# Side-chain swaps in a nanobody against a tetratricopeptide repeat protein

The target is a tetratricopeptide repeat protein from Actinomycetes.

Target sequence: MLLWPIRWRTPRAAIDLGDRLSSRGDLDGALRAFQRAMDSNDYHCRPGGAWWMANLLKRQGDRDAAQACYQRAIDSRHEAWAPRAATDLADMLIEQGHTAMACSYYQLAITYGDPANPDSIWARRAQERLDALLARPDD

Starting nanobody, numbered sequentially along the chain: QVQLQESGGGLVQPGGSLRLSCAASGSVGGILLMGWYRQPPGKQREWVATINDLGSTAYADSVKGRFAISRDNAKNTVYLQMNDLKPEDTAVYYCNALERGQESWGQGTQVTVSS

In silico complex, binder last:
């Protein structure tokens, strides 16, 4: 618990550390740092940490673990992280050929966003991806 | 796994109305999203409308202003009110639900719009 620099105790600092460690190739250290944010009581950093961890796990090819972490961010119902995580999970499901489930997660991102908010970038991105997916020609 | 049962399909004249129902059972972890898809004759399945666990909705452009999705949480049931029906709305309508990483589909209900 008591670490050398006291700033490493905060959930935000844990995310910043995880990002830096990931960029330097210390993947085990990055995962531990993101886990600390996910285990916190911070309203923003708990789902944010889950999203960061999901992205790292996805890049390592651990699809099942990535999906679980995206789902934790989604379950938070956080106004930014939930639609962002749902969109990114849907993108990953497309890459795996799980098109129908991806459609559902895009719809979740759209409806968790504020449809009246013109600056809801994640809901708008999810809508664009859903529209492109539904416009595919019939094989 | 969630089980879904659609009802309310049928034959209707152009300009008419129908209300579809979809009852869900067997949910363990809570349903995040329920919605409707349709498959017109000889075409691929297409999305129609969606409602999430917070009550927010979204619609395909082709049905906006004519269709309304709603839910009854006490009955775990979702409804699709379809007004001003057109021959192009003829399809098998499928209910769909998302429960954390697992989706479920109903068996479908036929809607036929013809004079």
């Amino acid at each position: 618990m008591l670490l050398w620099p006291i700033r490493w105790r905060t959930p935000r600092a844990a995310i910043d550390l995880g990002d830096r460690l990931s960029s330097r190739g210390d993947l085990d250290g990055a995962l531990r740092a993101f886990q600390r944010a996910m285990d916190s009581n911070d309203y923003h950093c708990r789902p944010g940490g889950a999203w960061w961890m999901a992205n790292l796990l996805k890049r390592q090819g651990d699809r099942d673990a990535a999906q679980a972490c995206y789902q934790r961010a989604i379950d938070s119902r956080h106004e930014a992280w939930a639609p962002r995580a749902a969109t990114d999970l849907a993108d990953m499901l497309i890459e795996q050929g799980h098109t129908a489930m991806a459609c559902s997660y895009y719809q979740l991102a759209i409806t968790y966003g504020d449809p009246a908010n013109p600056d809801s970038i994640w809901a708008r991105r999810a809508q664009e991806r859903l529209d492109a997916l539904l416009a595919r020609p019939d094989d | 796994q969630v089980q879904l049962q659609e009802s309310g399909g049928g034959l209707v004249q152009p300009g008419g109305s129908l209300r579809l129902s979809c009852a869900a059972s067997g949910s363990v972890g809570g349903i995040l999203l329920m919605g409707w898809y349709r498959q017109p004759p000889g075409k691929q399945r297409e999305w129609v409308a969606t409602i999430n666990d917070l009550g927010s909705t979204a619609y395909a452009d082709s049905v906006k202003g004519r269709f309304a999705i709603s839910r009854d949480n006490a009955k775990n049931t979702v409804y699709l009110q379809m007004n001003d029906l057109k021959p192009e709305d003829t399809a098998v309508y499928y209910c769909n639900a998302l429960e954390r990483g697992q989706e479920s589909w109903g068996q479908g209900t036929q809607v036929t719009v013809s004079s």

Every structure and binding outcome here is a computed prediction, not a measurement.

## L33D and L54F

With L33D and L54F, predicted engagement of the target waned sharply. In the parent, the starting nanobody, Leu33 lay against target Ser104, Gln107 and Leu108, and Leu54 against Tyr112. The mutant docked differently, with Asp33 pairing with target Arg84 and Phe54 settling near Trp51 and Trp52. Putting a charge in place of a packed leucine may have undermined the original site.

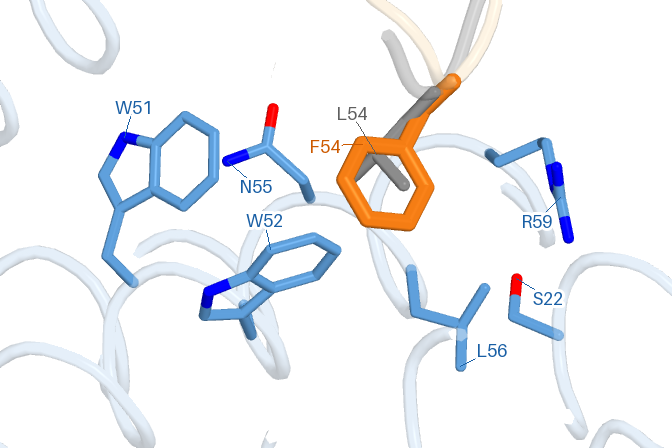
L54F near target Trp51, Trp52 and Leu56, with the parent overlaid on the mutant (old side chain gray, new orange, target blue). Dashes in these pictures mark polar contacts in a single prediction; the text counts only contacts that most of the models share.

## A58H and R100N

A58H with R100N was a probable impairment. His58 gained packing on target Ile110 and a hydrogen bond to Gln127. But Asn100 made no lasting contact, whereas Arg100 had touched target Gln71 and formed a salt bridge with Asp75. Nearby CDR3 contacts also slipped, so the losses plausibly outweighed the gains.

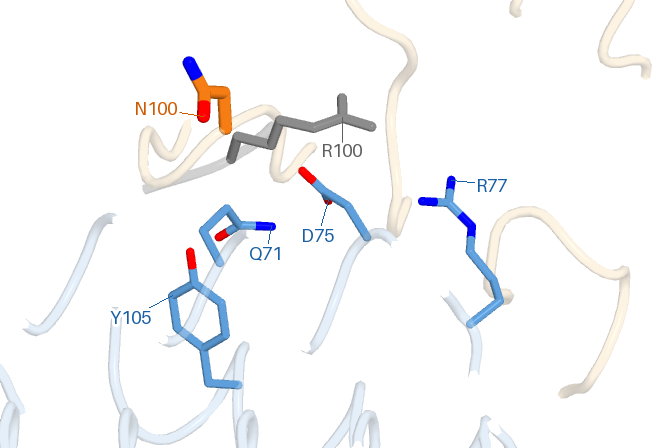
R100N with target Gln71, Asp75 and Arg77.

## R100D and E103M

Carrying R100D and E103M, the nanobody was predicted to bind worse than the parent. Asp100 gave up the salt bridge to target Asp75. Met103 packed along target Ala100, Met101 and Ser104 but lacked Glu103's hydrogen bonds. Farther away, the binder's Trp47 and Asn52 also lost contacts.

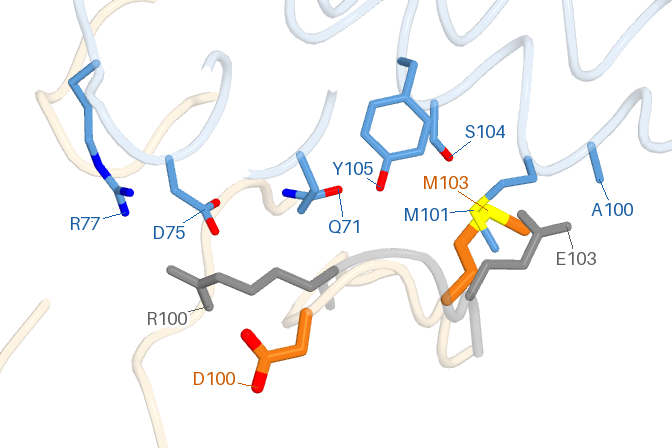
R100D and E103M with target Asp75, Ala100, Met101 and Ser104.

## T57L and N96D

T57L and N96D produced much looser modelled binding. Position 57 in CDR2 only grazed target Thr111 before and after, and position 96 in CDR3 stayed at the fringe of Ser104. The binder's Trp47 lost target Leu134, but the contacts hardly explain so large a drop.

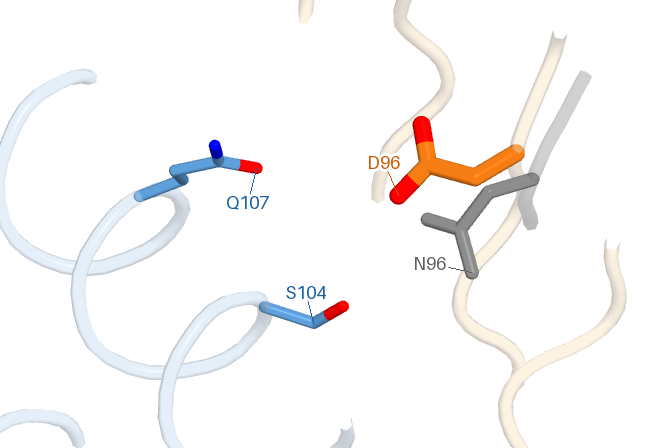
N96D with target Ser104 and Gln107.

## L32R and E103T

With L32R and E103T, predicted engagement waned. In CDR1, Arg32 kept the leucine's packing on target Leu108 and added a salt bridge to Asp75, though close to the like-charged Arg77. Thr103 held only target Met101, losing the glutamate's hydrogen bonds and its contact with Ala100. Either swap could have been responsible.

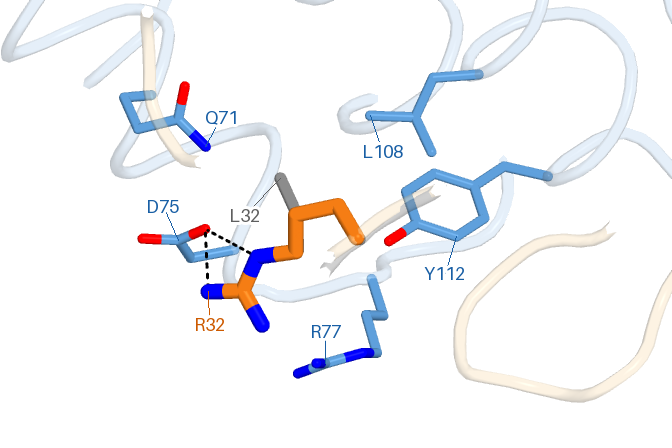
L32R with target Asp75, Arg77 and Leu108.

## S56Q and Q102W

S56Q with Q102W was a likely setback. Gln56 rested on target Thr111 as the serine had, and Trp102, like the glutamine before it, only brushed target Met101. The added bulk bought no new contact, while the binder's Asn52 lost its hydrogen bond to the backbone of target Thr111.

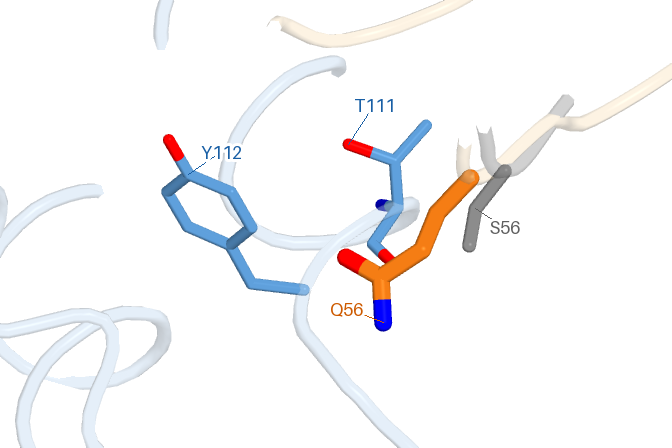
S56Q with target Thr111 and Tyr112.

## L32V and E103D

Carrying L32V and E103D, the nanobody was expected to bind far worse. Val32 still met target Leu108. Asp103 kept the glutamate's charge but, one carbon shorter, scarcely reached target Ala100, Met101 and Ser104. Charge alone apparently could not stand in for packing and hydrogen bonds.

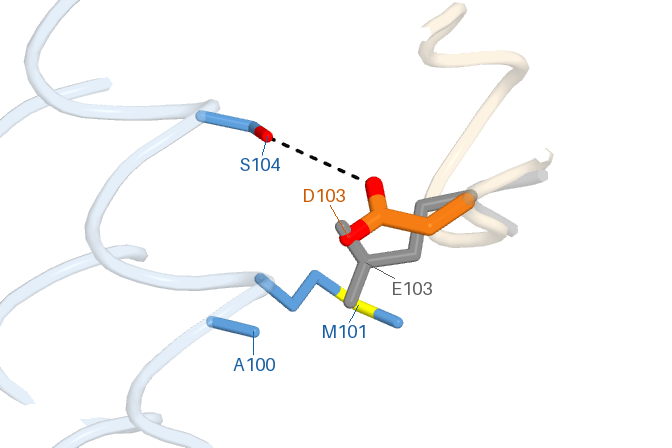
E103D with target Ala100, Met101 and Ser104.

## L98H and G101W

L98H and G101W gave much looser predicted binding, and the mutant could not be placed reliably. In the parent's CDR3, Leu98 sat on target Ser104 and Tyr105, and Gly101's backbone hydrogen-bonded to Tyr105. A polar ring and a bulky one may not have fitted this close approach.

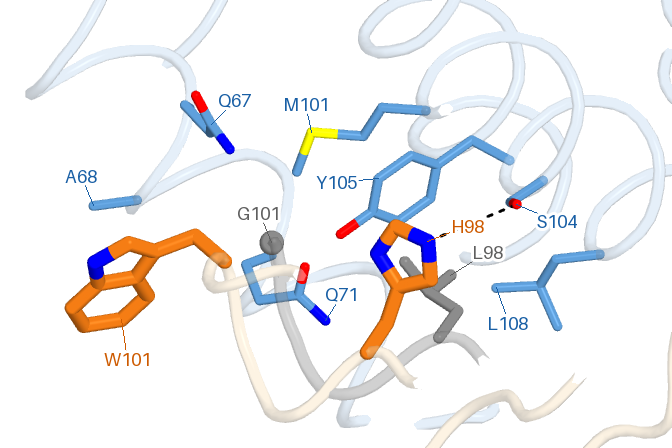
L98H and G101W with target Met101, Ser104 and Tyr105.

## S56G and E103L

With S56G and E103L, predicted engagement intensified, and this mutant became the parent. Gly56 drew back from target Thr111, while Leu103 gave up the glutamate's hydrogen bonds and packed on target Ala100. Leucine may suit that nonpolar spot, but the thinner contacts do not explain the gain.

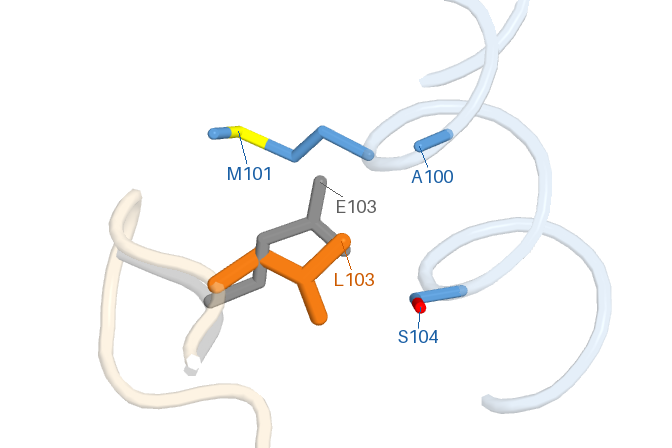
E103L with target Ala100, Met101 and Ser104.

## T50Y and D53S

T50Y with D53S was a probable heavy impairment. In CDR2, Tyr50 kept the threonine's hydrogen bond and packing with target Gln107. Ser53 traded a salt bridge to target Arg77 for a hydrogen bond and lost Tyr112. The binder's Leu33 and Trp47 also shed contacts, so crowding by the tyrosine may have compounded the missing charge.

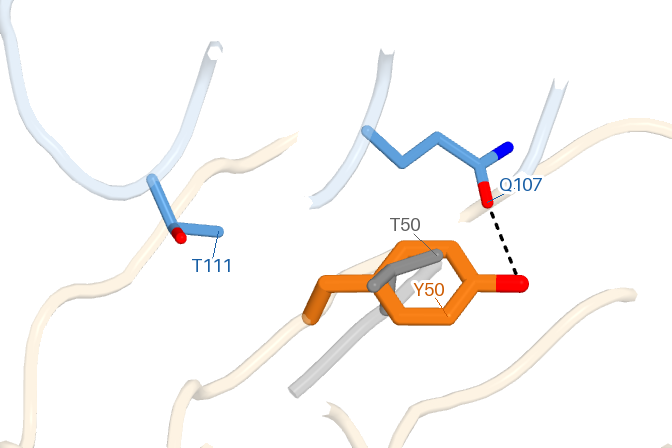
T50Y with target Gln107 and Thr111.

## L33E and L98V

Carrying L33E and L98V, the nanobody was predicted to bind far worse, with no dependable docking. The two leucines had covered target Ser104, Tyr105 and Leu108. Charging one and shortening the other probably disrupted that packing. Both acids tried at position 33 fared badly, though neither was tested alone.

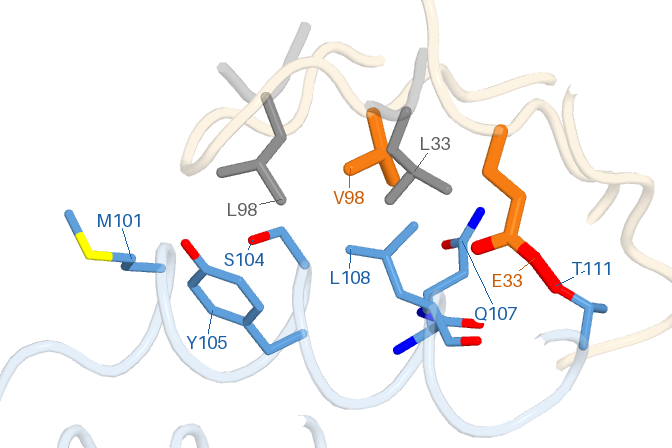
L33E and L98V with target Ser104, Tyr105 and Leu108.

## R100D and L103M

R100D and L103M produced modelled binding about equivalent to the parent's. Asp100 again lost target Gln71 and Asp75, and Met103 packed on target Met101 instead of Ala100, so Arg100's salt bridge was dispensable here.

This mutant differed from the earlier R100D and E103M mutant only by having Gly56, yet it matched a better parent. That suggests the glycine itself helped, perhaps by easing the shape of CDR2.

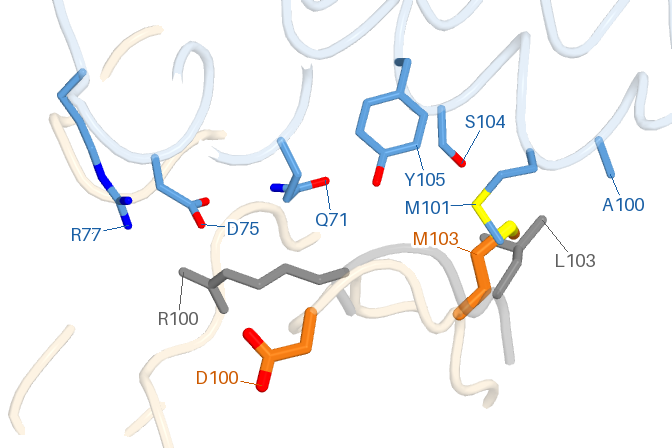
R100D and L103M with target Asp75, Ala100 and Met101.

## G56S and L103F

With G56S and L103F, predicted engagement fell steeply. Ser56 regained its packing on target Thr111, and Phe103 spread across target Ala100, Met101 and Ser104, while the binder's Arg100 lost its packing on Asp75. Restoring the serine probably cost something, but the mutant was also simply the starting design with Phe103, suggesting that the ring fitted poorly despite its wider contact.

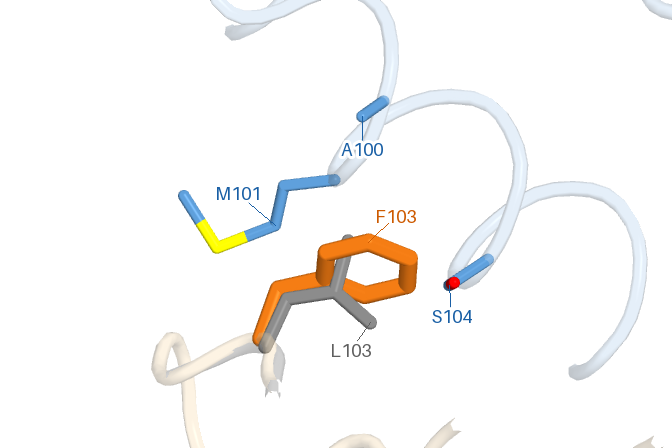
L103F with target Ala100, Met101 and Ser104.

## G30S and G56R

G30S with G56R was a probable wash. Position 30 in CDR1 stayed off the target. Arg56 lay on target Thr111 and hydrogen-bonded to the backbone of Tyr112 and Gly113, perhaps making up for whatever the glycine had offered. Neither swap was kept.

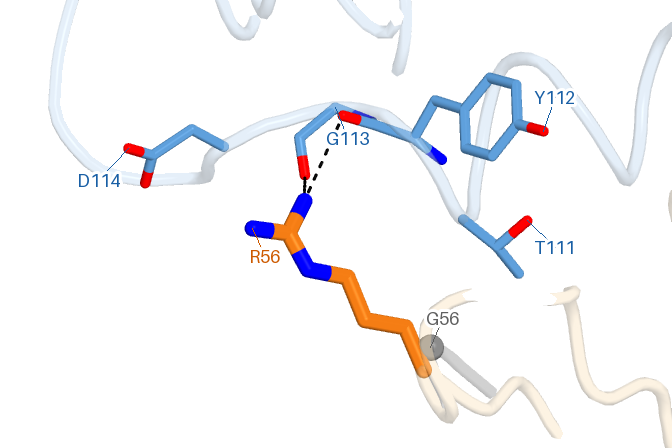
G56R with target Thr111, Tyr112 and Gly113.

## L32R and R100P

Carrying L32R and R100P, the nanobody was predicted to bind better than the parent, and both swaps were kept. Arg32 again packed on target Leu108 and paired with Asp75, near Arg77. Pro100 let go of Asp75 but still touched target Gln71.

The salt bridge had in effect moved from CDR3 to CDR1. The earlier L32R mutant had retained Arg100, so one arginine here may work better than two, and proline may have stiffened the loop. Neither swap was isolated.

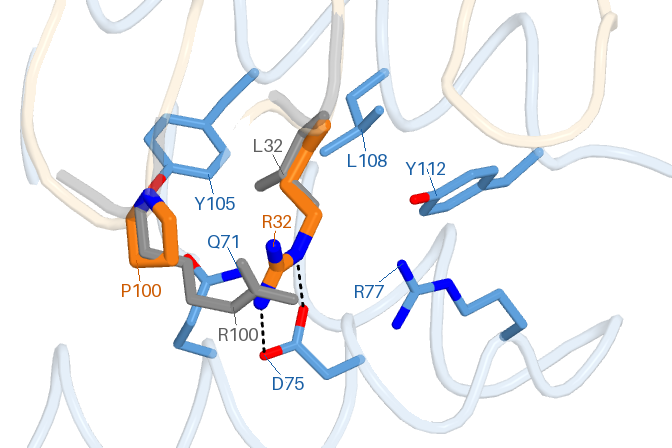
L32R and R100P with target Gln71, Asp75, Arg77 and Leu108.

## What this target wants from a binder

The best design carried L32R, S56G, R100P and E103L. It was predicted to bind far better than the start, with a confidently modelled interface.

Final sequence: QVQLQESGGGLVQPGGSLRLSCAASGSVGGIRLMGWYRQPPGKQREWVATINDLGGTAYADSVKGRFAISRDNAKNTVYLQMNDLKPEDTAVYYCNALEPGQLSWGQGTQVTVSS

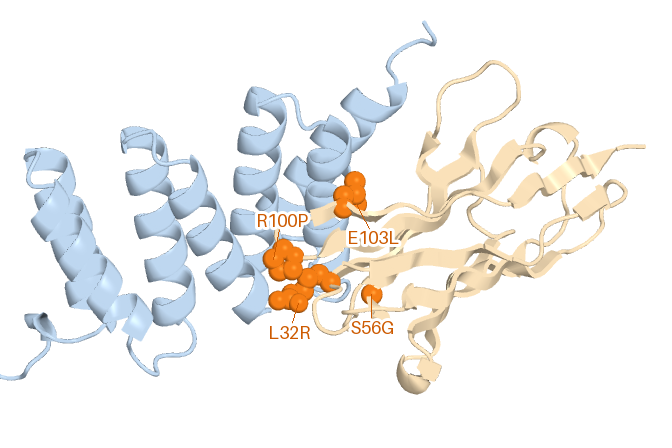
The final complex, with the target pale blue, the binder pale orange and the changed side chains as orange spheres.

The predictions favor covering the target helix from Ala100 to Tyr112. Binder leucines at 33 and 98 pack around target Ser104, Tyr105 and Leu108, with Gly101's backbone bonded to Tyr105. Binder Tyr37, Trp47 and Thr50 hold target Gln107, while Asn52 and Leu54 engage Thr111 and Tyr112.

Beside that helix, they favor complementary charges: binder Asp53 for target Arg77, and an arginine for target Asp75, best placed at 32 with proline at 100. Position 103 did well with a flexible, medium-sized hydrophobic side chain, and position 56 with glycine or arginine.

Although most evidence came from paired swaps, the predictions argue against acids at 33, short polar or aromatic residues at 103, and disturbing Thr50 with Asp53 or Leu98 with Gly101.